# Mutating a minibinder against a DUF2195 family protein

The starting design was a 63-residue minibinder, a helix followed by strands, with no dependable predicted position on its target, a DUF2195 family protein from Pseudomonadota. All structures and binding changes described here were computed, and only experiments could confirm them.

Target sequence: MAARKYKFIFVFLVSSCAVANDSGSINISNQLSSCITVTNTAVSEDSEIPVFSFDLKVDKPISECGCKSALGAYTVYTISGDFKSYILGGKVGFIASSHKLLPLSAEKKLINKKKLVIELSCAQPD

Starting binder: MSEKVRKKAEKRKKLFSKYGNLKVEIKIRGNRFSLRLTSDKFRAIAYFRINENGDVILERFEQ

In silico complex, binder last:
């Protein structure tokens, strides 16, 4: 009666190592919060190009928040520990309430399982 | 070389077309390409670069 086969079955249930941060997290830093409101946020999870979608509500012109035009910008960072790494940026119009689609990366693996910050701000001039 | 860049650009065109009835036009210049995305109420340009390892880098997106 020396069959100790099941002792190795506890192969550590290493299944735990497979689930860390599958979804990641997204934080929105709205630098124009007195002028625009962001709601209904989502990220496409099943595409090689992750796209951030949201509903933009323009409460008042962003010129009243210090912008020089109705053109805004978005900037994507990853945060890893204490480090903030730039991913990409672009310009986006904040003229009228609308549904926005903003790509976060050219490849999902560049942002996968990472904490993201999407910063909304005035576009640089000019 | 141009064929390899075009293949990567065509893949990205296919991916962007999934975001609803977008017309996608490719422009290729060396190791860079851009996609012009248009529909009735959406216009944007995405700029890409292919690095030395063959990775596709989205450098800029303008809407």
């Amino acid at each position: 009666m020396a069959a100790r086969k099941y002792k190795f079955i506890f192969v550590f249930l290493v299944s735990s190592c497979a689930v860390a941060n599958d979804s990641g997290s997204i934080n929105i830093s709205n630098q124009l919060s007195s002028c625009i409101t962001v709601t209904n946020t989502a990220v496409s999870e099943d595409s090689e190009i992750p796209v951030f979608s949201f509903d933009l509500k323009v409460d008042k012109p962003i010129s009243e928040c210090g912008c020089k035009s109705a053109l805004g910008a978005y900037t994507v960072y990853t945060i890893s520990g204490d480090f903030k790494s730039y991913i990409l940026g672009g310009k986006v119009g904040f003229i009228a309430s609308s549904h926005k689609l903003l790509p976060l990366s050219a490849e999902k693996k560049l942002i996968n399982k990472k904490k993201l910050v999407i910063e909304l701000s005035c576009a640089q001039p000019d | 070389m141009s064929e390899k860049v075009r293949k990567k650009a065509e893949k990205r065109k296919k991916l962007f077309s999934k975001y609803g009835n977008l017309k996608v036009e490719i422009k290729i210049r060396g190791n860079r390409f851009s996609l012009r995305l248009t529909s009735d109420k959406f216009r944007a340009i995405a700029y890409f670069r292919i690095n030395e390892n063959g990775d596709v880098i989205l450098e800029r997106f303008e809407q």

Each mutant was made from the best design so far, the incumbent, and compared with it. Mutations always refer to binder residues.

## R60→F + F61→R

Predicted affinity was lower with R60→F + F61→R, which swapped a charged and an aromatic side chain in the binder's fourth strand. Neither design could be placed reliably, so no contact explained the difference. The starting design remained the incumbent.

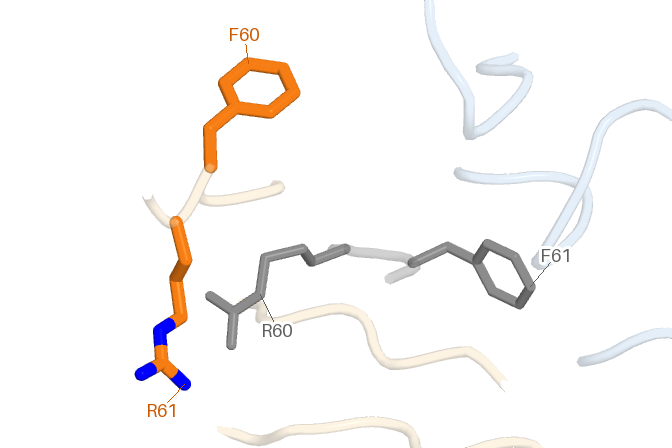
R60→F + F61→R, with the old binder overlaid on the new pose, old side chains in gray and new ones in orange; target residues, blue in close-ups, are too distant to appear here. In every panel, a dashed line is a polar contact in that particular model; a bond that most other predictions lack is treated as absent in the text.

## Y19→L + E62→D

Computed binding went up with Y19→L + E62→D, and this mutant became the incumbent. The binder now had a defined pose. In its helix, L19 rested against V51 on a target strand, while D62 in its fourth strand hydrogen-bonded to the backbone of target K91.

Leucine is a natural nonpolar partner for valine, and aspartate holds its carboxylate on a shorter, less flexible arm than glutamate. Either mutation, or both, could have settled the pose.

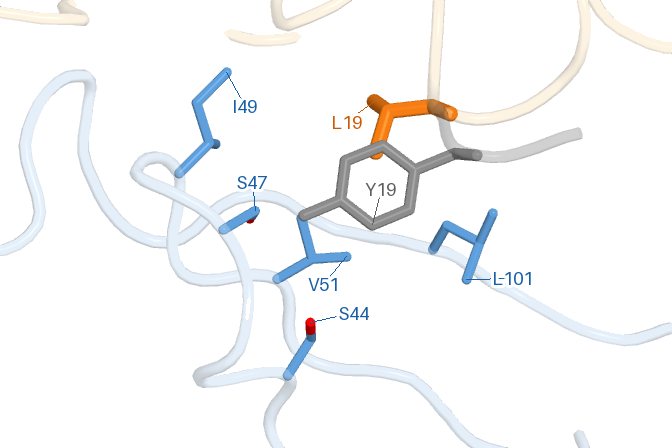
Y19→L with target S44, S47, I49, V51 and L101.

## R12→Y + S17→L + E59→T

The combination R12→Y + S17→L + E59→T was expected to help, and all three mutations were carried forward. In the helix, R12 had formed a salt bridge with target E107. Y12 instead lay against target I49 and hydrogen-bonded to the backbone of A106, a setting suited to a ring tipped with a hydroxyl.

Binder position 17 had no lasting contact before or after, and position 59 still only grazed target Y86, L88 and G89. Elsewhere, binder F61 gained contact with target L102. The tyrosine offered the most visible explanation, but it was never tested alone.

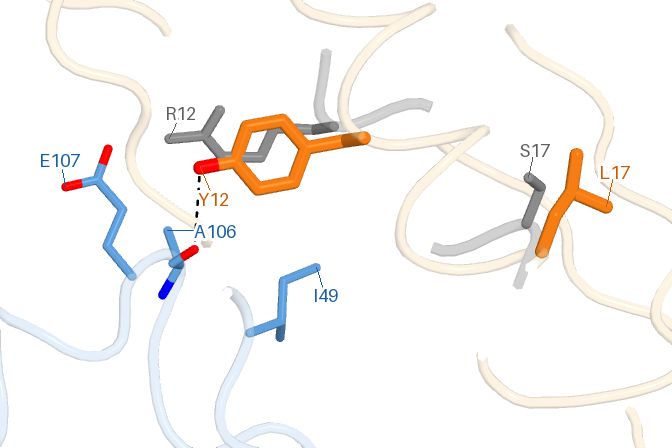
R12→Y and S17→L with target I49, A106 and E107.

## L19→Q

L19→Q lowered predicted affinity and was discarded. Leucine's contact with target V51 disappeared, and glutamine merely brushed S47. The two side chains are similar in size, so the loss suggested that this helix position needed nonpolar character to cover the valine.

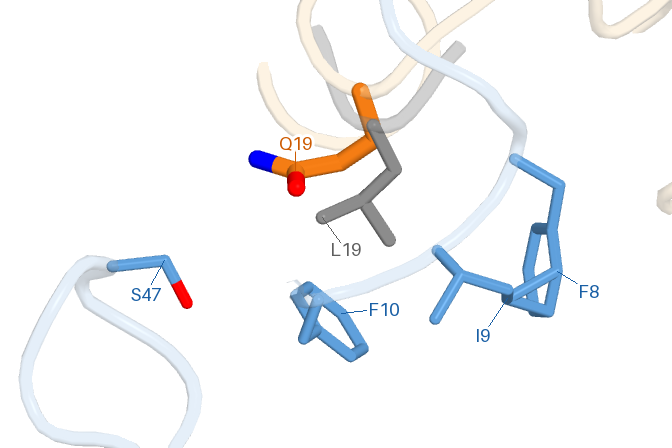
L19→Q, with the old binder overlaid on the new pose, and target F8, I9, F10 and S47.

## F61→L + D62→E + Q63→H

Computed binding fell sharply with F61→L + D62→E + Q63→H, and the incumbent stayed. The mutant had no trustworthy pose.

In the incumbent, F61 nestled against target Y74, L102 and P103 while its backbone paired with G89. Binder D62 bonded to the backbone of target K91. Binder Q63 paired its backbone with target K91 and G93, leaned on K100 and hydrogen-bonded to the backbone of L101. This tail thus joined a target strand much as neighbors do in a β-sheet. Altering it probably removed an anchor, though the blame could not be divided among the mutations.

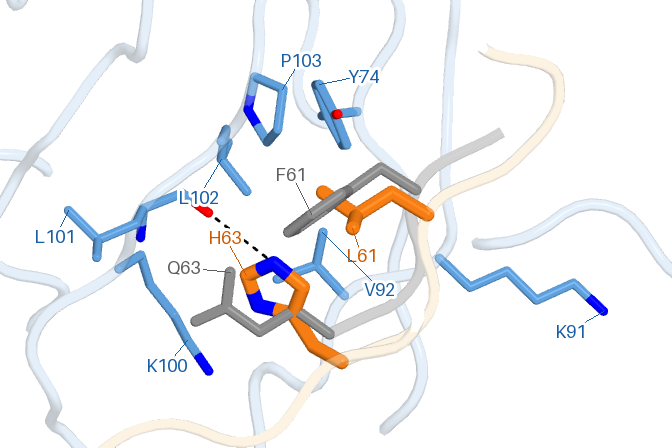
F61→L and Q63→H with target Y74, K91, V92 and K100 to P103.

## D62→L

With D62→L, predicted affinity was much lower, so aspartate was retained. Leucine lay against target K91, but its side chain could not hydrogen-bond to that residue's backbone. The strand pairing also shifted: binder F61 exchanged target G89 for K91 as its backbone partner, and binder R60 came close to the likewise positive K91. The aspartate may therefore have helped keep the strands in register.

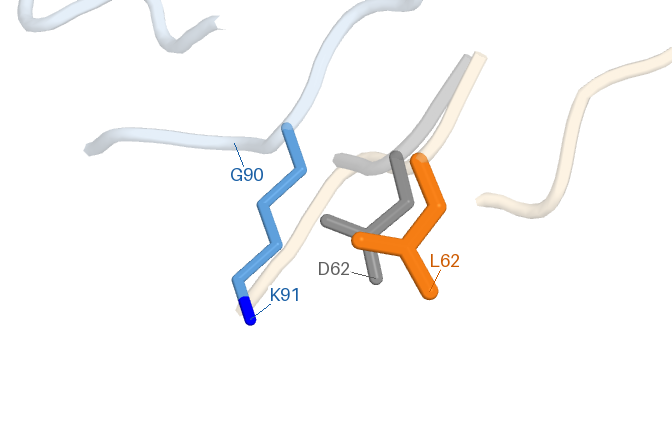
D62→L beside target G90 and K91.

## L15→E

L15→E raised computed binding substantially and gave a new incumbent. Leucine at this helix position had rested against E48 and I49 in a target loop. Glutamate kept those contacts and added hydrogen bonds to target S47, including through its own backbone, and to the backbone of E48.

A salt bridge between binder K11 and target E48 was lost, but the new bonds apparently outweighed it. Even an acidic loop can accommodate a carboxylate, because serine hydroxyls and backbone amides are hydrogen-bond donors.

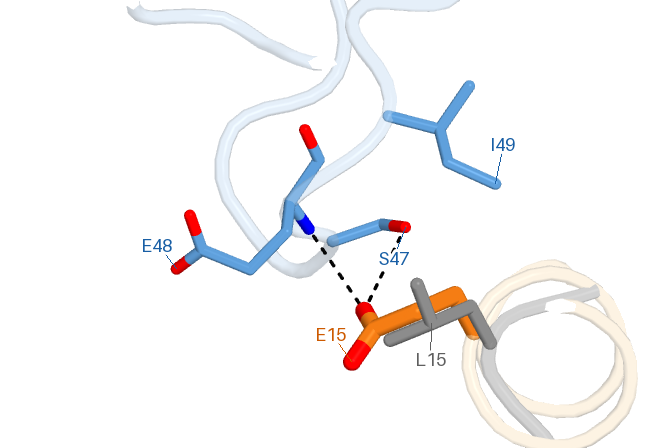
L15→E with target S47, E48 and I49.

## Q63→I

Q63→I was expected to hurt badly and was not kept. At the binder's last position, isoleucine preserved the backbone pairing with target K91 and touched L102, but gave up glutamine's links to G93, K100 and L101. Binder F16 also lost contact with target P103. A branched hydrocarbon has neither the reach nor the polar tip of glutamine, and both may have helped seat the end of the strand.

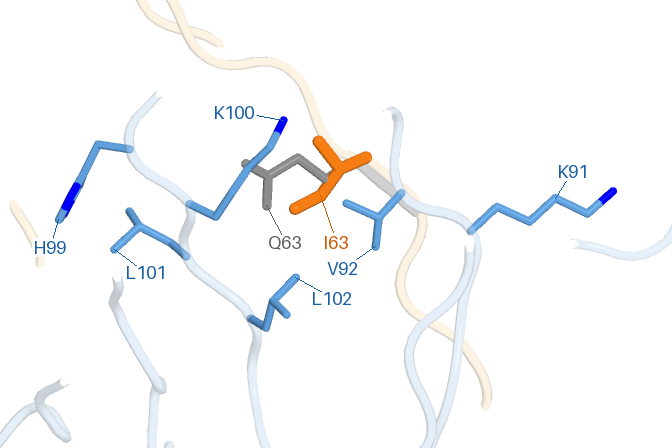
Q63→I with target K91, V92 and H99 to L102.

## K18→Q

Predicted affinity dropped steeply with K18→Q, leaving the incumbent in place. Both side chains only skimmed target D46 and S47. The clearer change was one helical turn away, where binder E15 lost its hydrogen bonds to target S47 and simply rested against it. A new contact between binder L58 and target S105 did not make up the loss.

Lysine's positive charge may have steadied the meeting of binder E15 and the acidic target loop. A residue with little direct contact can still matter through its neighbors.

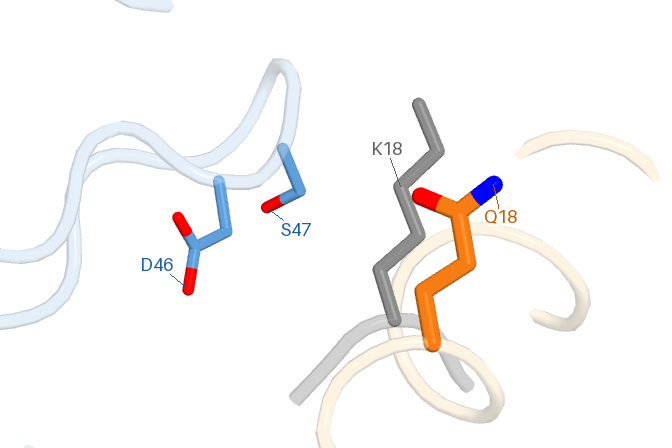
K18→Q near target D46 and S47.

## D55→E

D55→E left computed binding about the same and was not adopted. Neither residue made sustained contact with the target from this part of the fourth strand. Lengthening the side chain while keeping its charge presumably changed little at the interface.

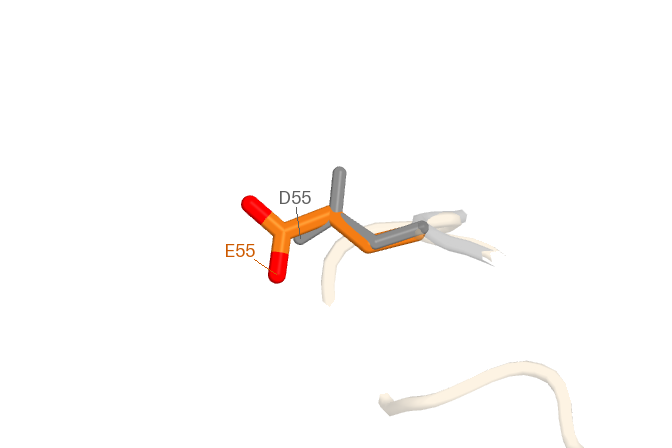
D55→E, with no target residue near enough to draw.

## S34→T

Predicted affinity was essentially unchanged by S34→T, and serine stayed. This position in the binder's second strand did not engage the target in either design, so threonine's extra methyl group apparently had nothing there to fill or obstruct.

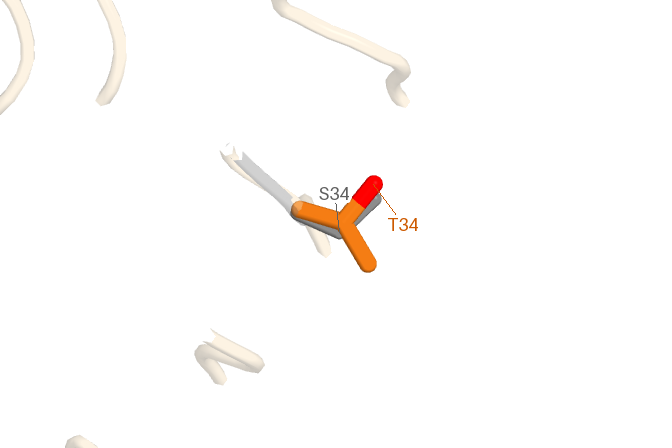
S34→T, with no target residue within drawing range.

## Y12→V + L58→M + F61→R

Y12→V + L58→M + F61→R sent computed binding far down and was rejected. The binder could no longer be placed with confidence. In the incumbent, Y12 had covered target I49 and A106 and bonded to the latter's backbone. Binder L58 had sat against target L88, P103 and A106, and binder F61 against target Y74, L102 and P103.

Valine removed a ring and hydroxyl, methionine added flexibility, and arginine brought charge to a position that had faced a nonpolar patch. Any of these could have contributed.

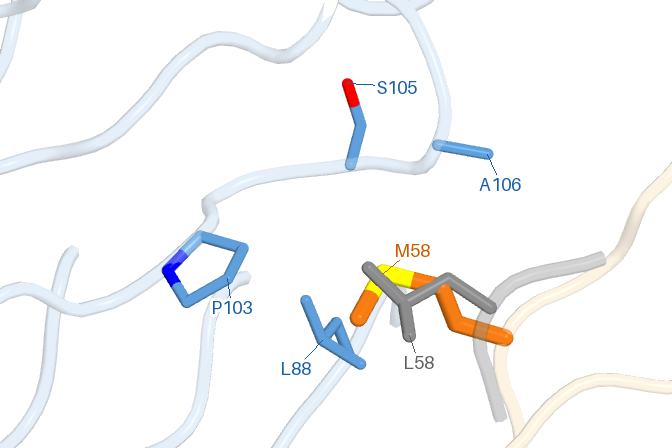
L58→M, with the mutant overlaid on the earlier design's pose, and target L88, P103, S105 and A106.

## V56→F + T59→H

The pair V56→F + T59→H was expected to hurt, and the incumbent held. Both positions lay in the fourth strand, at the margin of the interface. Phenylalanine lost valine's faint contact with target A106, while histidine, like threonine, hardly reached Y86, L88 and G89.

Elsewhere, binder Y12 switched its hydrogen bond from the backbone of target A106 to E107, and binder K18 settled against target S47. The added bulk may have nudged the binder without supplying useful contacts of its own.

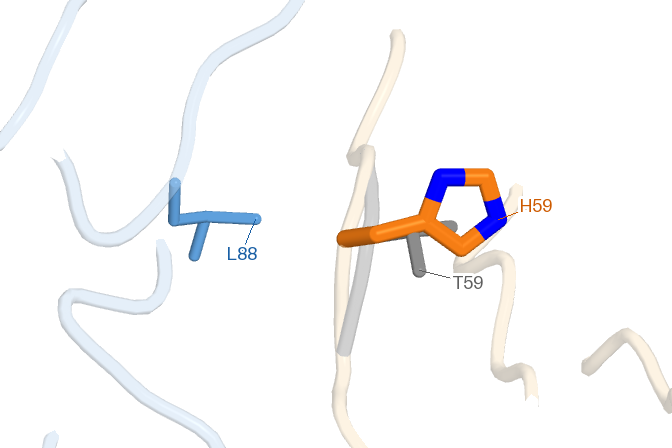
T59→H near target L88.

## D62→A

Predicted affinity was far lower for D62→A, which was set aside. Alanine lacked the carboxylate that had bonded to the backbone of target K91, and the pose became uncertain. Both a small and a larger nonpolar residue had now fared poorly here, pointing to a need for that polar group. Glutamate had appeared only in designs without a settled pose, hinting that length mattered too, although it was never tested alone.

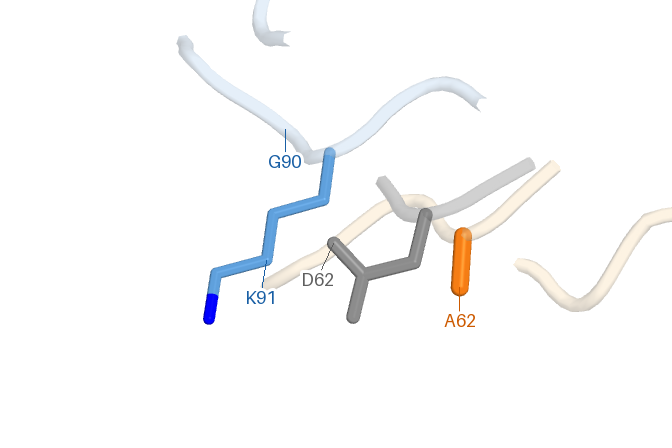
D62→A beside target G90 and K91.

## K18→V

Computed binding went down with K18→V, so lysine was kept. Valine made fuller contact with target D46 and S47 than lysine had, yet binder E15 again traded its hydrogen bonds to S47 for simple contact. The same disruption from two different neutral residues supported the idea that lysine's charge helped organize this site.

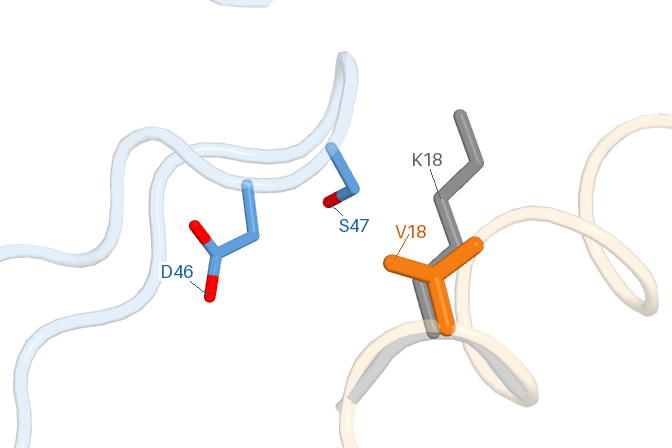
K18→V near target D46 and S47.

## E15→L + F42→L + L58→F

E15→L + F42→L + L58→F made no clear difference to predicted affinity, and the incumbent was retained. L15 kept a backbone hydrogen bond to target S47 and contact with E48 and I49, but lost glutamate's other hydrogen bonds. In the binder's third strand, L42 lost phenylalanine's contact with target L101. Binder F58 covered the same target residues as leucine had: L88, P103 and A106.

Since L15→E alone had brought a large computed gain, the other mutations may have offset its reversal, perhaps through the broader ring at position 58. The contacts did not settle this.

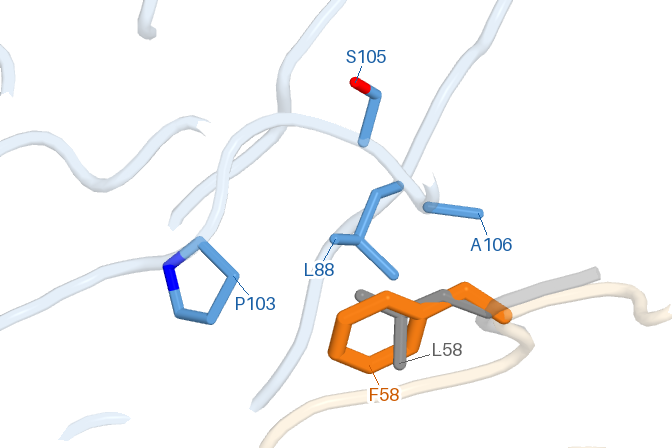
L58→F with target L88, P103, S105 and A106.

## The resulting design

The best design carried R12→Y + L15→E + S17→L + Y19→L + E59→T + E62→D. Its predicted affinity was far higher than that of the starting design, and its interface was modelled with confidence.

Final binder: MSEKVRKKAEKYKKEFLKLGNLKVEIKIRGNRFSLRLTSDKFRAIAYFRINENGDVILTRFDQ

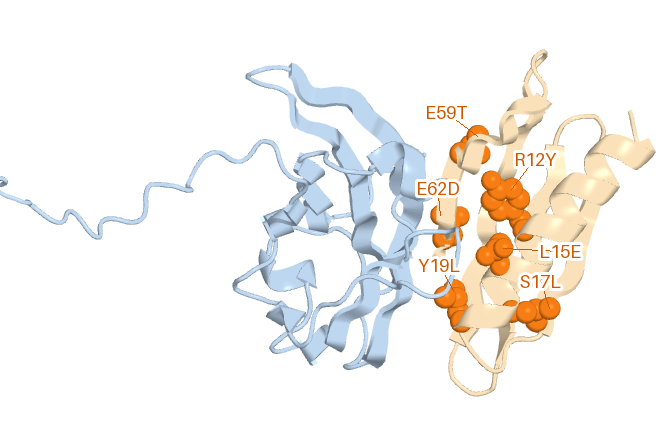
The whole final complex, with the target in pale blue, the binder in pale orange and side chains that differ from the start as orange spheres.

## What this target wants from a binder

The predictions favored a binder that gripped with both a strand and a helix. On the strand, positions 61 to 63 hydrogen-bonded along the target backbone at G89, K91 and G93, with single mutations supporting aspartate at 62 and glutamine at 63. Large nonpolar side chains at binder positions 58 and 61 covered the target surface around Y74, L88, L102 and P103. Binder F16 and F42 added nonpolar contacts, though none of these hydrophobic positions was tested alone.

On the helix, the favored residues were glutamate at 15 to bond with the target's S47 loop, lysine at 18 apparently to support it, and leucine at 19 against target V51. Tyrosine at 12 bridged target I49 and A106, but its own contribution was not isolated.

The predictions argued against nonpolar replacements at binder positions 62 and 63, neutral ones at 18 and a polar one at 19. Combinations that removed F61 or enlarged positions 56 and 59 also fared poorly, while conservative changes away from the interface, at 34 and 55, offered no computed gain.